# Design review: a minibinder against a scopoletin glucosyltransferase-like protein

The target is a scopoletin glucosyltransferase-like protein from the Pentapetalae group of flowering plants, and the sequence used may be a single domain of it. Its site is the open edge of a β-sheet, flanked by largely hydrophobic helices and loops.

Target sequence: MTTKFIKATTLLQAPFEKVLQECHPDCIVADMFFPWATDTAAKFGIPRLVFHGTSNFALSAAECVRLYEPHKKVSSDSEPFVVPDLPGDIKLTKKQLPDYVRENAENDFSTFLKACKEAELRSFGVVLGSEICMSLQRLGT

Starting binder, 83 residues: PPDFFFFSDDFFFFPFNIFFFNNGKFIPVTFFLYFDDDDVLYILTYVYSSDGLLVYGEFPFDEDDPDPDDLLDPDLIKDLLRR

Computed backbone of the complex, before any changes:
Amino acid sequence: MTTKFIKATTLLQAPFEKVLQECHPDCIVADMFFPWATDTAAKFGIPRLVFHGTSNFALSAAECVRLYEPHKKVSSDSEPFVVPDLPGDIKLTKKQLPDYVRENAENDFSTFLKACKEAELRSFGVVLGSEICMSLQRLGT
Amino acid sequence: PPDFFFFSDDFFFFPFNIFFFNNGKFIPVTFFLYFDDDDVLYILTYVYSSDGLLVYGEFPFDEDDPDPDDLLDPDLIKDLLRR
């Protein structure tokens, strides 16, 4: 149930805000599934980074494909296209896309993923799972 | 990539993370969200400290009477950041 998932992640905003207000950490790194984290951290002048774990990165790539439709600019299902606004040089083909992305279907989950991507574009930056410790060390120094 | 799914009828164990960073200290908070056989959403929260993994809680999510502190206890995170 995607609706219950979205509600659960939204519920985290209140206790998250209490931590920021009371502790004022130097930064936070939050998975893409917390779109509210960008604006909430901005209230206290705290940079928010978006974390892309392996599964989260695939979902973020799917949403970039839905938003920018690079797959409609290629002539075959096997022709590679670059996915815009992702870290790295990510290339996919139409055959690799899930059906809801390829058919550009709108539902509660696609609306949620759009909000996640929009919050990422307003964030301080993106951290890939393999680089988390290096990025946080740079911010901490 | 093995993990291109969107909430099937199977258990969904992919972690979701928030990391709090302060003064060289790094507190990962990990959530596992999954549905049981009755489509009840469960949330399992782990908090990581310098002393090791702490299990914070596992509870069914009640949409009608949610308690946000069941998901994340701000007093626990404050204590870990201030150690």

The binder's first strand pairs with the target's edge strand, Asp26 to Asp31. Its other strands, a long loop and a closing helix cover the target's N-terminal helices, while its phenylalanine-rich opening loop lies near target Leu59.

All structures and binding changes here are computational predictions, not experimental observations. Each step applies its changes together to the current lead, initially the starting binder.

Step 1. D67N, P74F and I77M are predicted to be neutral. In the binder's helix, Phe74 leaves target Pro15 for Val19 and Glu22, and Met77 still rests on target Val19. Position 67 stays off the interface. The salt bridge from binder Lys78 to target Glu22 disappears, perhaps offsetting the new packing. The changes are not kept.

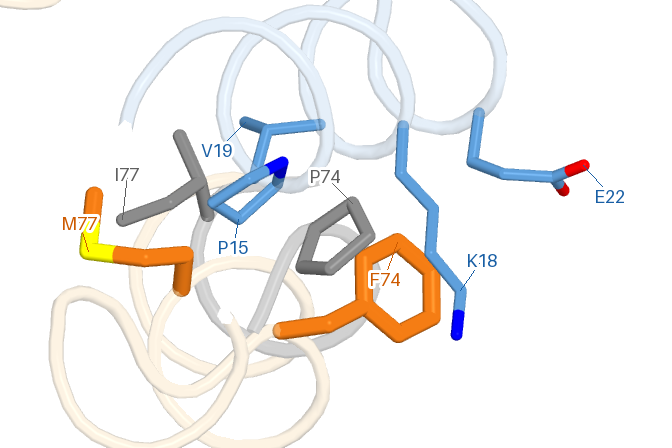
P74F and I77M beside target Pro15, Lys18, Val19 and Glu22, with old side chains gray, new ones orange and target residues blue. Here and below, any dashes link polar atoms that lie close in one sampled model; a bond that most other predictions lack is treated as absent in the text.

Step 2. F6N, F14I and F19Y leave predicted binding about the same and are set aside. The binder's opening loop releases target Leu59 and only grazes Ser55. On the first strand, Tyr19 keeps its backbone hydrogen bond and packing with target Val29 but loses Phe51 and Ile132, at no evident net cost.

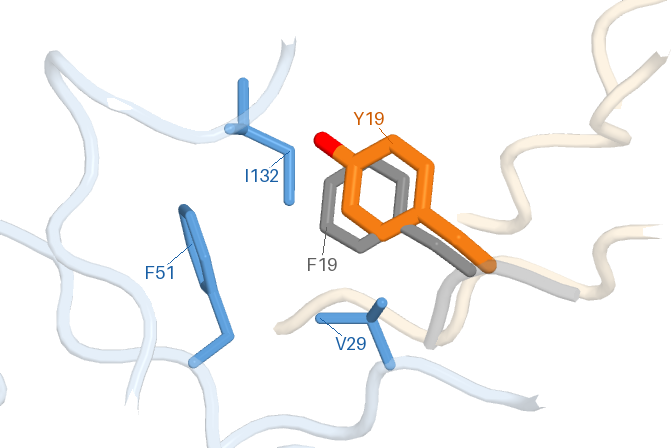
F19Y with target Val29, Phe51 and Ile132.

Step 3. N17W, F21R and I77V are expected neither to help nor to hurt. Binder Trp17 adds packing on target Phe51, and Arg21 trades target Leu136 for a salt bridge with Asp26. Both keep the strand pairing, which runs through the backbone. Binder Val77 still meets target Val19, but binder Lys78 loses its salt bridge. The current lead stands.

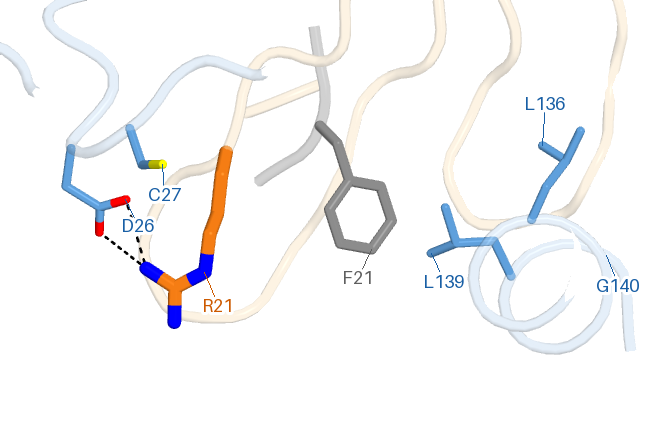
F21R with target Asp26, Cys27 and Leu136.

Step 4. For F6H, F35K and P74S, the predicted effect is neutral, and none is retained. Binder Ser74 hydrogen-bonds to target Glu22, while His6 loses target Leu59 and Lys35, on the second strand, gives up packing on target Met1 and Lys4. Gains and losses may cancel.

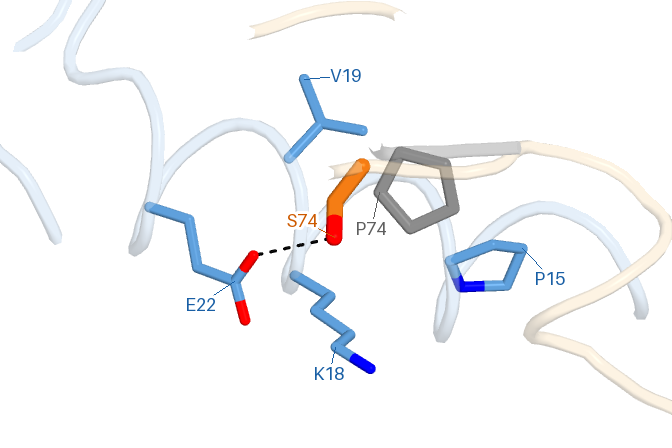
P74S with target Pro15, Lys18, Val19 and Glu22.

Step 5. E63N, L71I and L72R are predicted to weaken binding greatly and are rejected. In the current lead's long loop, Glu63 lies against target Lys4 and Lys7, Leu71 against target Leu11 and Leu12, and Leu72 against target Pro15 and Phe16. The variant cannot be placed reliably, so its contacts are unknown. A charged arginine on that hydrophobic patch is a plausible cause, though it is not tested alone.

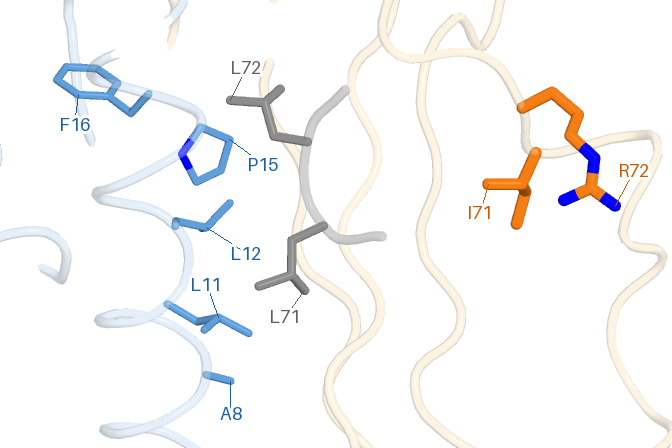
L71I and L72R laid onto the earlier design's pose, near target Leu11, Leu12, Pro15 and Phe16.

Step 6. F61Y, D67I and P68W make a poorer predicted binder, which is dropped. Binder Tyr61 keeps target Ala8 but loses Lys7 and Leu11. Binder Trp68 moves from target Pro15 to Leu11 and Leu12, while binder Pro66 and Leu71 come off Leu11; Ile67 makes no lasting contact. The bulkier side chains may disturb how this loop sits on the target helix.

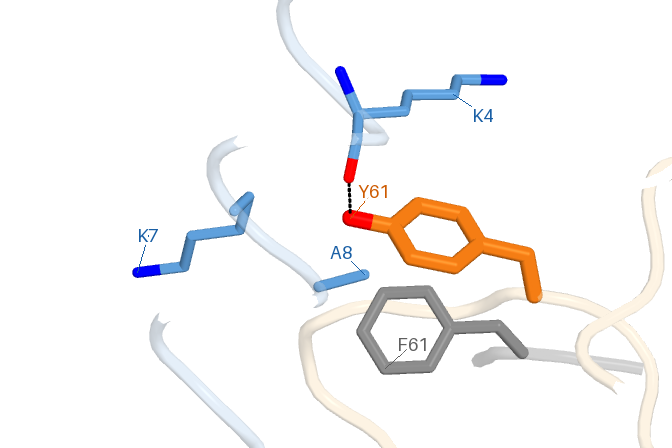
F61Y with target Lys4, Lys7 and Ala8, the old binder laid onto the new pose.

Step 7. With F6D, F7I and N22K, predicted binding hardly moves, so the current lead stays. Binder Ile7 leaves target Phe109 and takes over the Leu59 contact from position 6. At the end of the first strand, Lys22 adds a hydrogen bond to the backbone of target Cys23, but binder Lys78 loses its salt bridge.

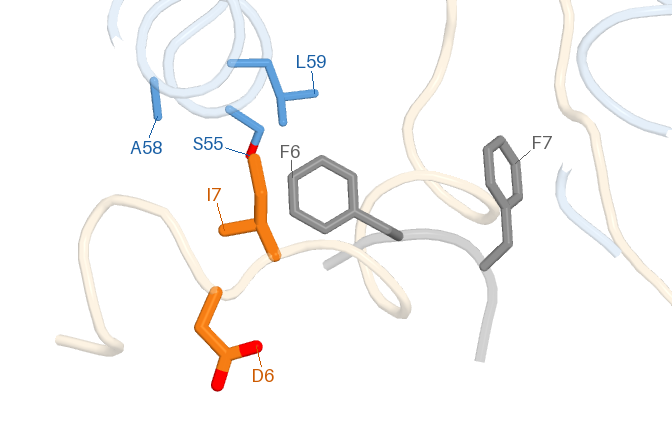
F7I and F6D with target Ser55, Ala58 and Leu59, the old binder laid onto the new pose.

Step 8. D3N, F19Y and F26Y are predicted to be neutral and are not adopted. Binder Tyr19 exchanges target Phe51 for Leu136, which binder Tyr26 also continues to touch, and Asn3 remains peripheral. Both tyrosines preserve an aromatic face for packing, and there appears to be room for their hydroxyls.

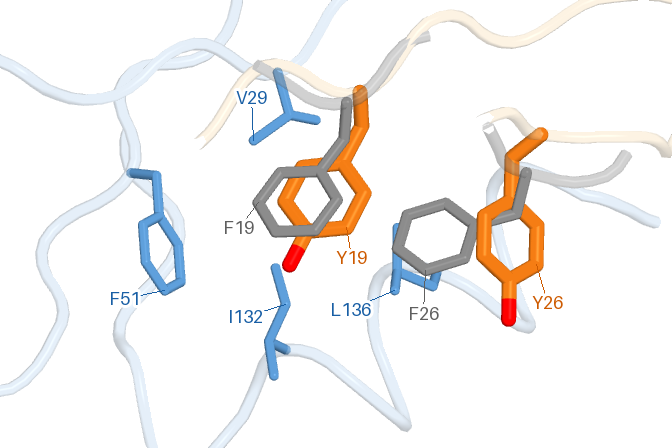
F19Y and F26Y with target Val29, Phe51, Ile132 and Leu136.

Step 9. P15A, F21Y and P68V yield a comparable predicted binder, leaving the current lead in place. The pose shifts, with binder Tyr21 packing on target Asp26 instead of Leu136 and Ala15 still only brushing target Asp31. Binder Val68 holds target Pro15 and adds Leu11, suggesting that a small hydrophobic side chain fits here.

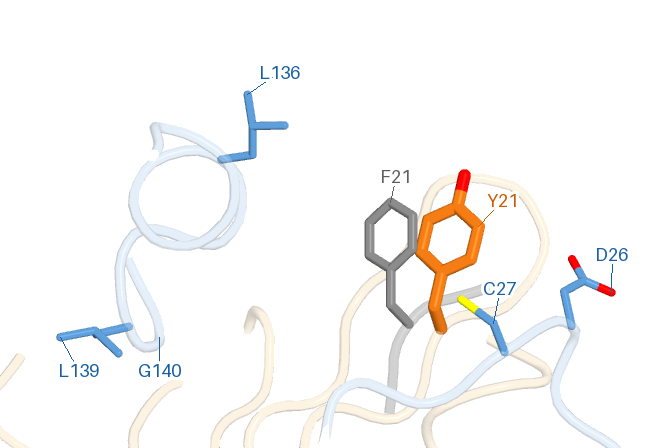
F21Y with target Asp26, Cys27 and Leu136.

Step 10. F19Y, F21L and F31L are expected to make little difference and are not kept. Binder Leu21 adds target Leu139, and binder Gly24 forms a backbone hydrogen bond with target Gly140. Possibly balancing this, the smaller Leu31 no longer reaches target Phe34, while Tyr19 again swaps target Phe51 for Leu136.

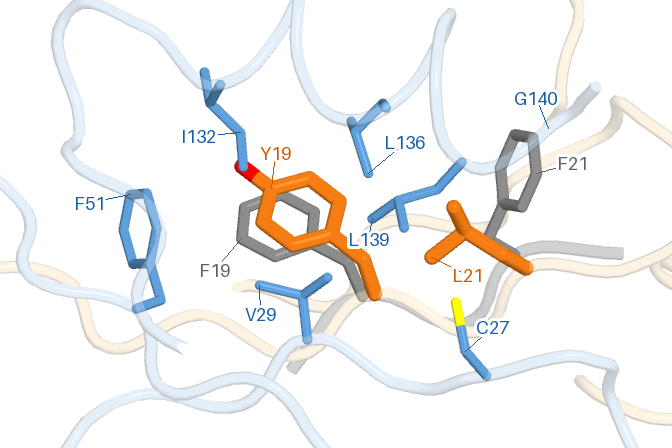
F21L and F19Y with target Cys27, Val29, Phe51, Leu136 and Leu139.

Step 11. F16Y, F20L and N22Q, all on the first strand, are predicted to be neutral. Binder Tyr16 stays among target Phe5, Phe33 and Phe34. Binder Leu20 loses target Leu20 but holds Phe16, Val19 and Ile28, and Gln22 hydrogen-bonds to the target backbone at Cys23 and His24. Most of the strand's packing survives, and the current lead is unchanged.

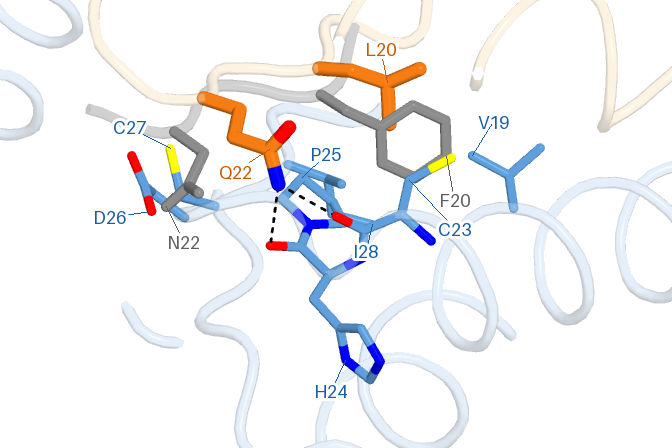
F20L and N22Q with target Val19, Cys23, His24, Pro25 and Ile28.

Step 12. F16L, N22K and D69Q are predicted to strengthen binding, and this design becomes the current lead. Binder Leu16 keeps target Phe5, Phe33 and Phe34 and adds Asp31, while nearby binder Phe14 and Asn17 gain target Phe33 and Phe51. Binder Lys22 bonds to the backbone of target Cys23, and Gln69 only skims target Lys18. Since N22K was part of a neutral set in step 7, a closer fit of leucine in the aromatic cluster is a reasonable guess, but no change is isolated.

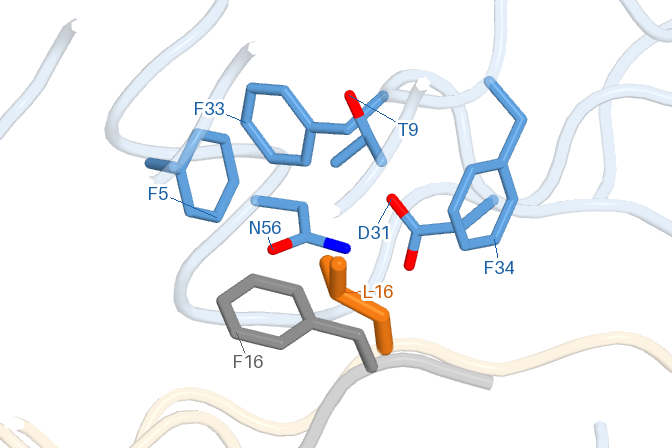
F16L with target Phe5, Asp31, Phe33 and Phe34.

Step 13. F4R, F5D and F19Y have no clear effect on predicted binding and are set aside. Binder Arg4 gains a hydrogen bond to target Asn56, and Asp5 loses only a marginal contact. Binder Tyr19 gives up target Phe51 and Leu136, and Glu63 loses a salt bridge to target Lys4. The opening loop seems to accept charge here.

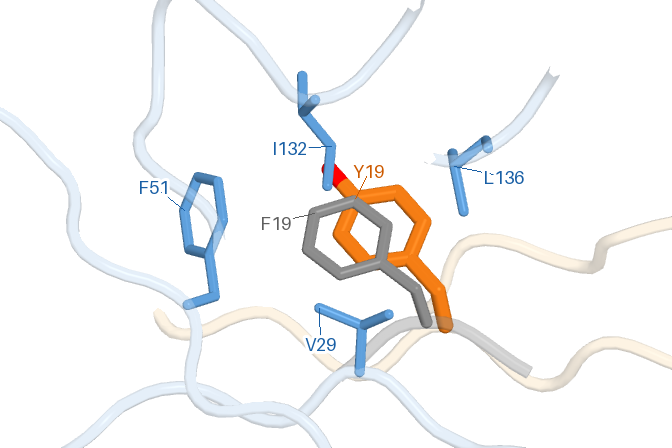
F19Y with target Val29, Phe51, Ile132 and Leu136.

Step 14. F21I, L33F and P66V give a better predicted binder, which takes over as the current lead. On the binder's second strand, Phe33 extends beyond target Phe5 to Ala8 and Thr9. Binder Ile21 preserves the strand pairing and packing on target Cys27, and Val66 just grazes target Leu11. The larger ring may fill space against the target helix, although the pose also shifts and the credit belongs to the whole set.

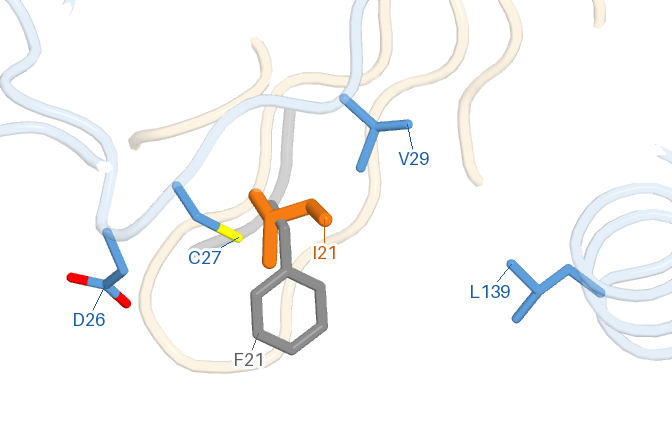
F21I with target Asp26, Cys27, Val29 and Leu139.

Step 15. F19K, F31H and L41F are predicted to be deleterious and are rejected. In a shifted pose, binder Lys19 keeps its backbone hydrogen bond but loses packing on target Val29, Phe51, Ile132 and Leu136. Binder His31 loses target Phe34, while Phe41 adds target Phe5. Tyr19 and Leu31 shed some of these contacts in neutral steps, so bringing charge and polarity onto hydrophobic surfaces is the likelier problem.

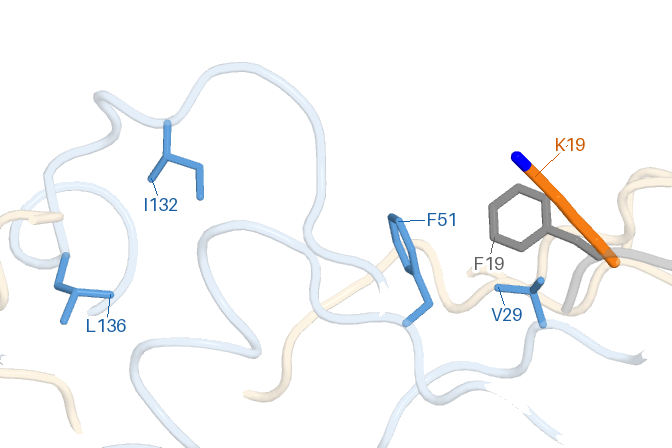
F19K with target Val29, Phe51, Ile132 and Leu136.

Step 16. F26V, V40D and I77V leave expected binding much as it was, and the current lead holds. The binder's smaller Val26 and Val77 still reach target Leu136 and Val19, respectively, so neither contact seems to need more bulk. Binder Asp40 comes near target Lys4 without forming a salt bridge.

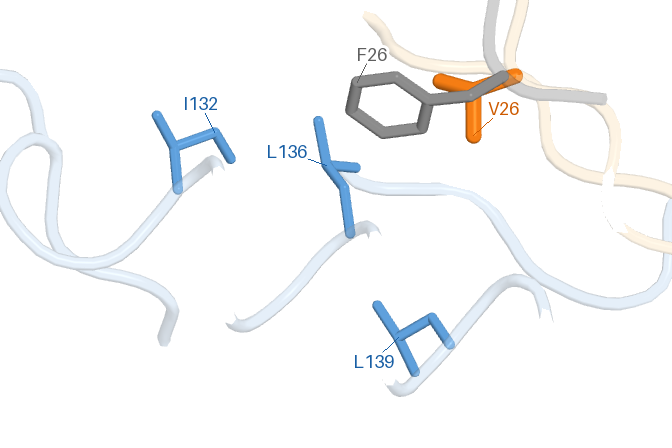
F26V with target Ile132, Leu136 and Leu139.

Step 17. F6Q, F7I and F20L are expected to hurt binding and are dropped. In the current lead, Phe6 covers target Gln96, Leu97 and Pro98, and Phe7 covers target Ala58, Ala62 and Pro98; their replacements merely brush Gln96. Binder Leu20 loses target Leu20 and Ile28 and gains Pro25. F7I and F20L each appeared in neutral sets on the starting binder, so the losses may add up, or matter more in the present pose.

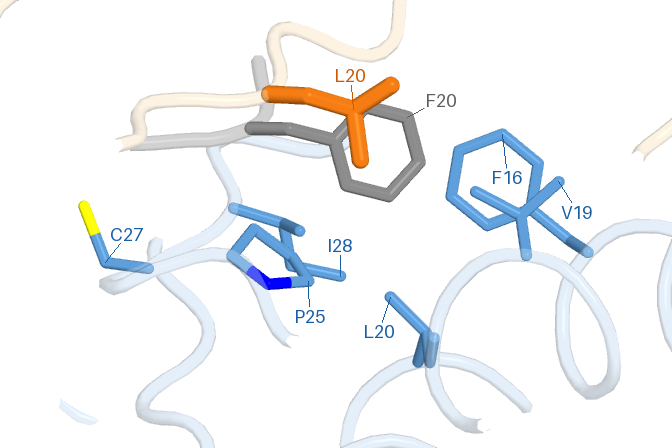
F20L with target Phe16, Val19, Leu20, Pro25 and Ile28.

Step 18. F6M, F26M and E63L are predicted to be neutral and are not carried forward. Binder Met6 leaves the target loop around Leu97, and Met26 comes off target Leu136. Binder Leu63 cannot form the salt bridge to target Lys7, but lies along Lys4 and Lys7. The contacts do not explain why these losses cost so little.

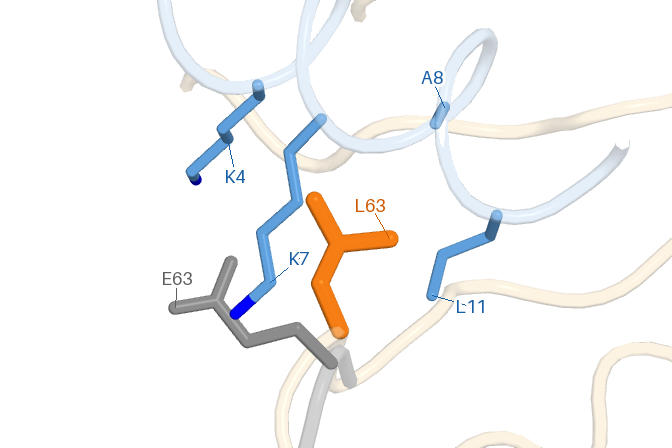
E63L with target Lys4, Lys7, Ala8 and Leu11.

Step 19. F6D, D9P and Q69D produce no clear change in predicted binding, and the current lead stays. Binder Asp6 loses the packing on target Gln96 to Pro98, and Pro9 remains away from the target. A new salt bridge from binder Asp69 to target Lys18 may compensate, or position 6 may simply contribute little.

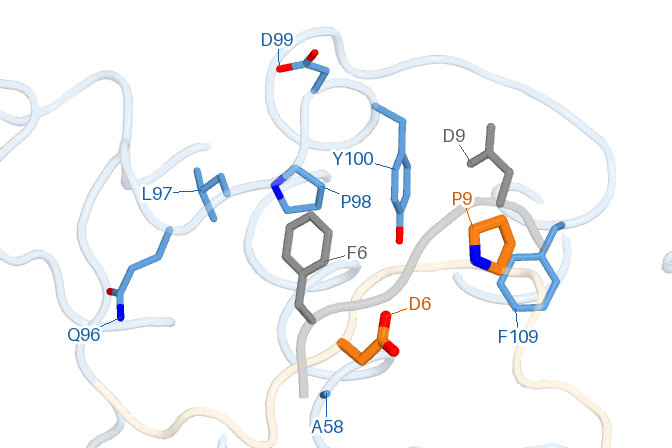
F6D and D9P with target Gln96, Leu97, Pro98 and Phe109.

The best design is that of step 14, carrying F16L, F21I, N22K, L33F, P66V and D69Q. It is a far better predicted binder than the start, and its interface is modelled with confidence.

Final sequence: PPDFFFFSDDFFFFPLNIFFIKNGKFIPVTFFFYFDDDDVLYILTYVYSSDGLLVYGEFPFDEDDVDPQDLLDPDLIKDLLRR

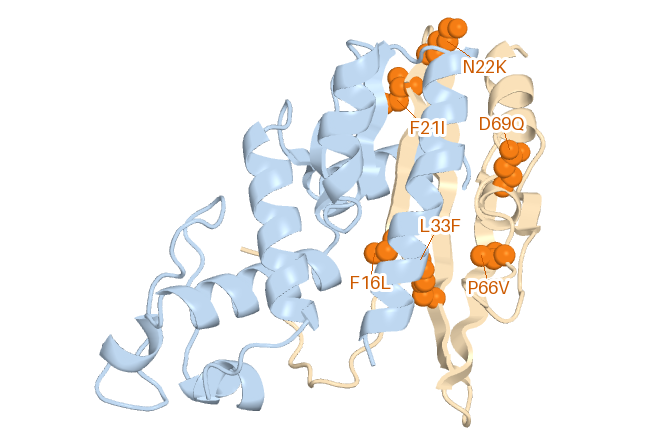
The final complex, with the target pale blue, the binder pale orange and side chains that differ from the start as orange spheres.

The predictions favor a binder whose first strand pairs with target Asp26 to Asp31 and presents hydrophobic side chains on both faces. On the binder, that means Leu16 in the target's phenylalanine cluster, Ile18 and Phe20 against target Phe16, and phenylalanine or tyrosine at 19 over target Val29. Position 21 accepts varied side chains while its backbone stays paired, and a long polar residue at 22 can reach the backbone of target Cys23.

Against the target's N-terminal helices, the favored design places binder Phe31 and Phe33, supported by hydrophobic loop residues Phe61, Pro68, Leu71 and Leu72. Binder Leu16 and Phe33 are plausible sources of the predicted gains, though each arrives with other changes. Binder positions 6, 26, 74 and 77 are permissive, and added salt bridges bring no clear predicted benefit.

The predictions argue against sets of changes that put charge at binder position 19 or 72, enlarge 61 and 68 together, or remove the rings at 6, 7 and 20 at once.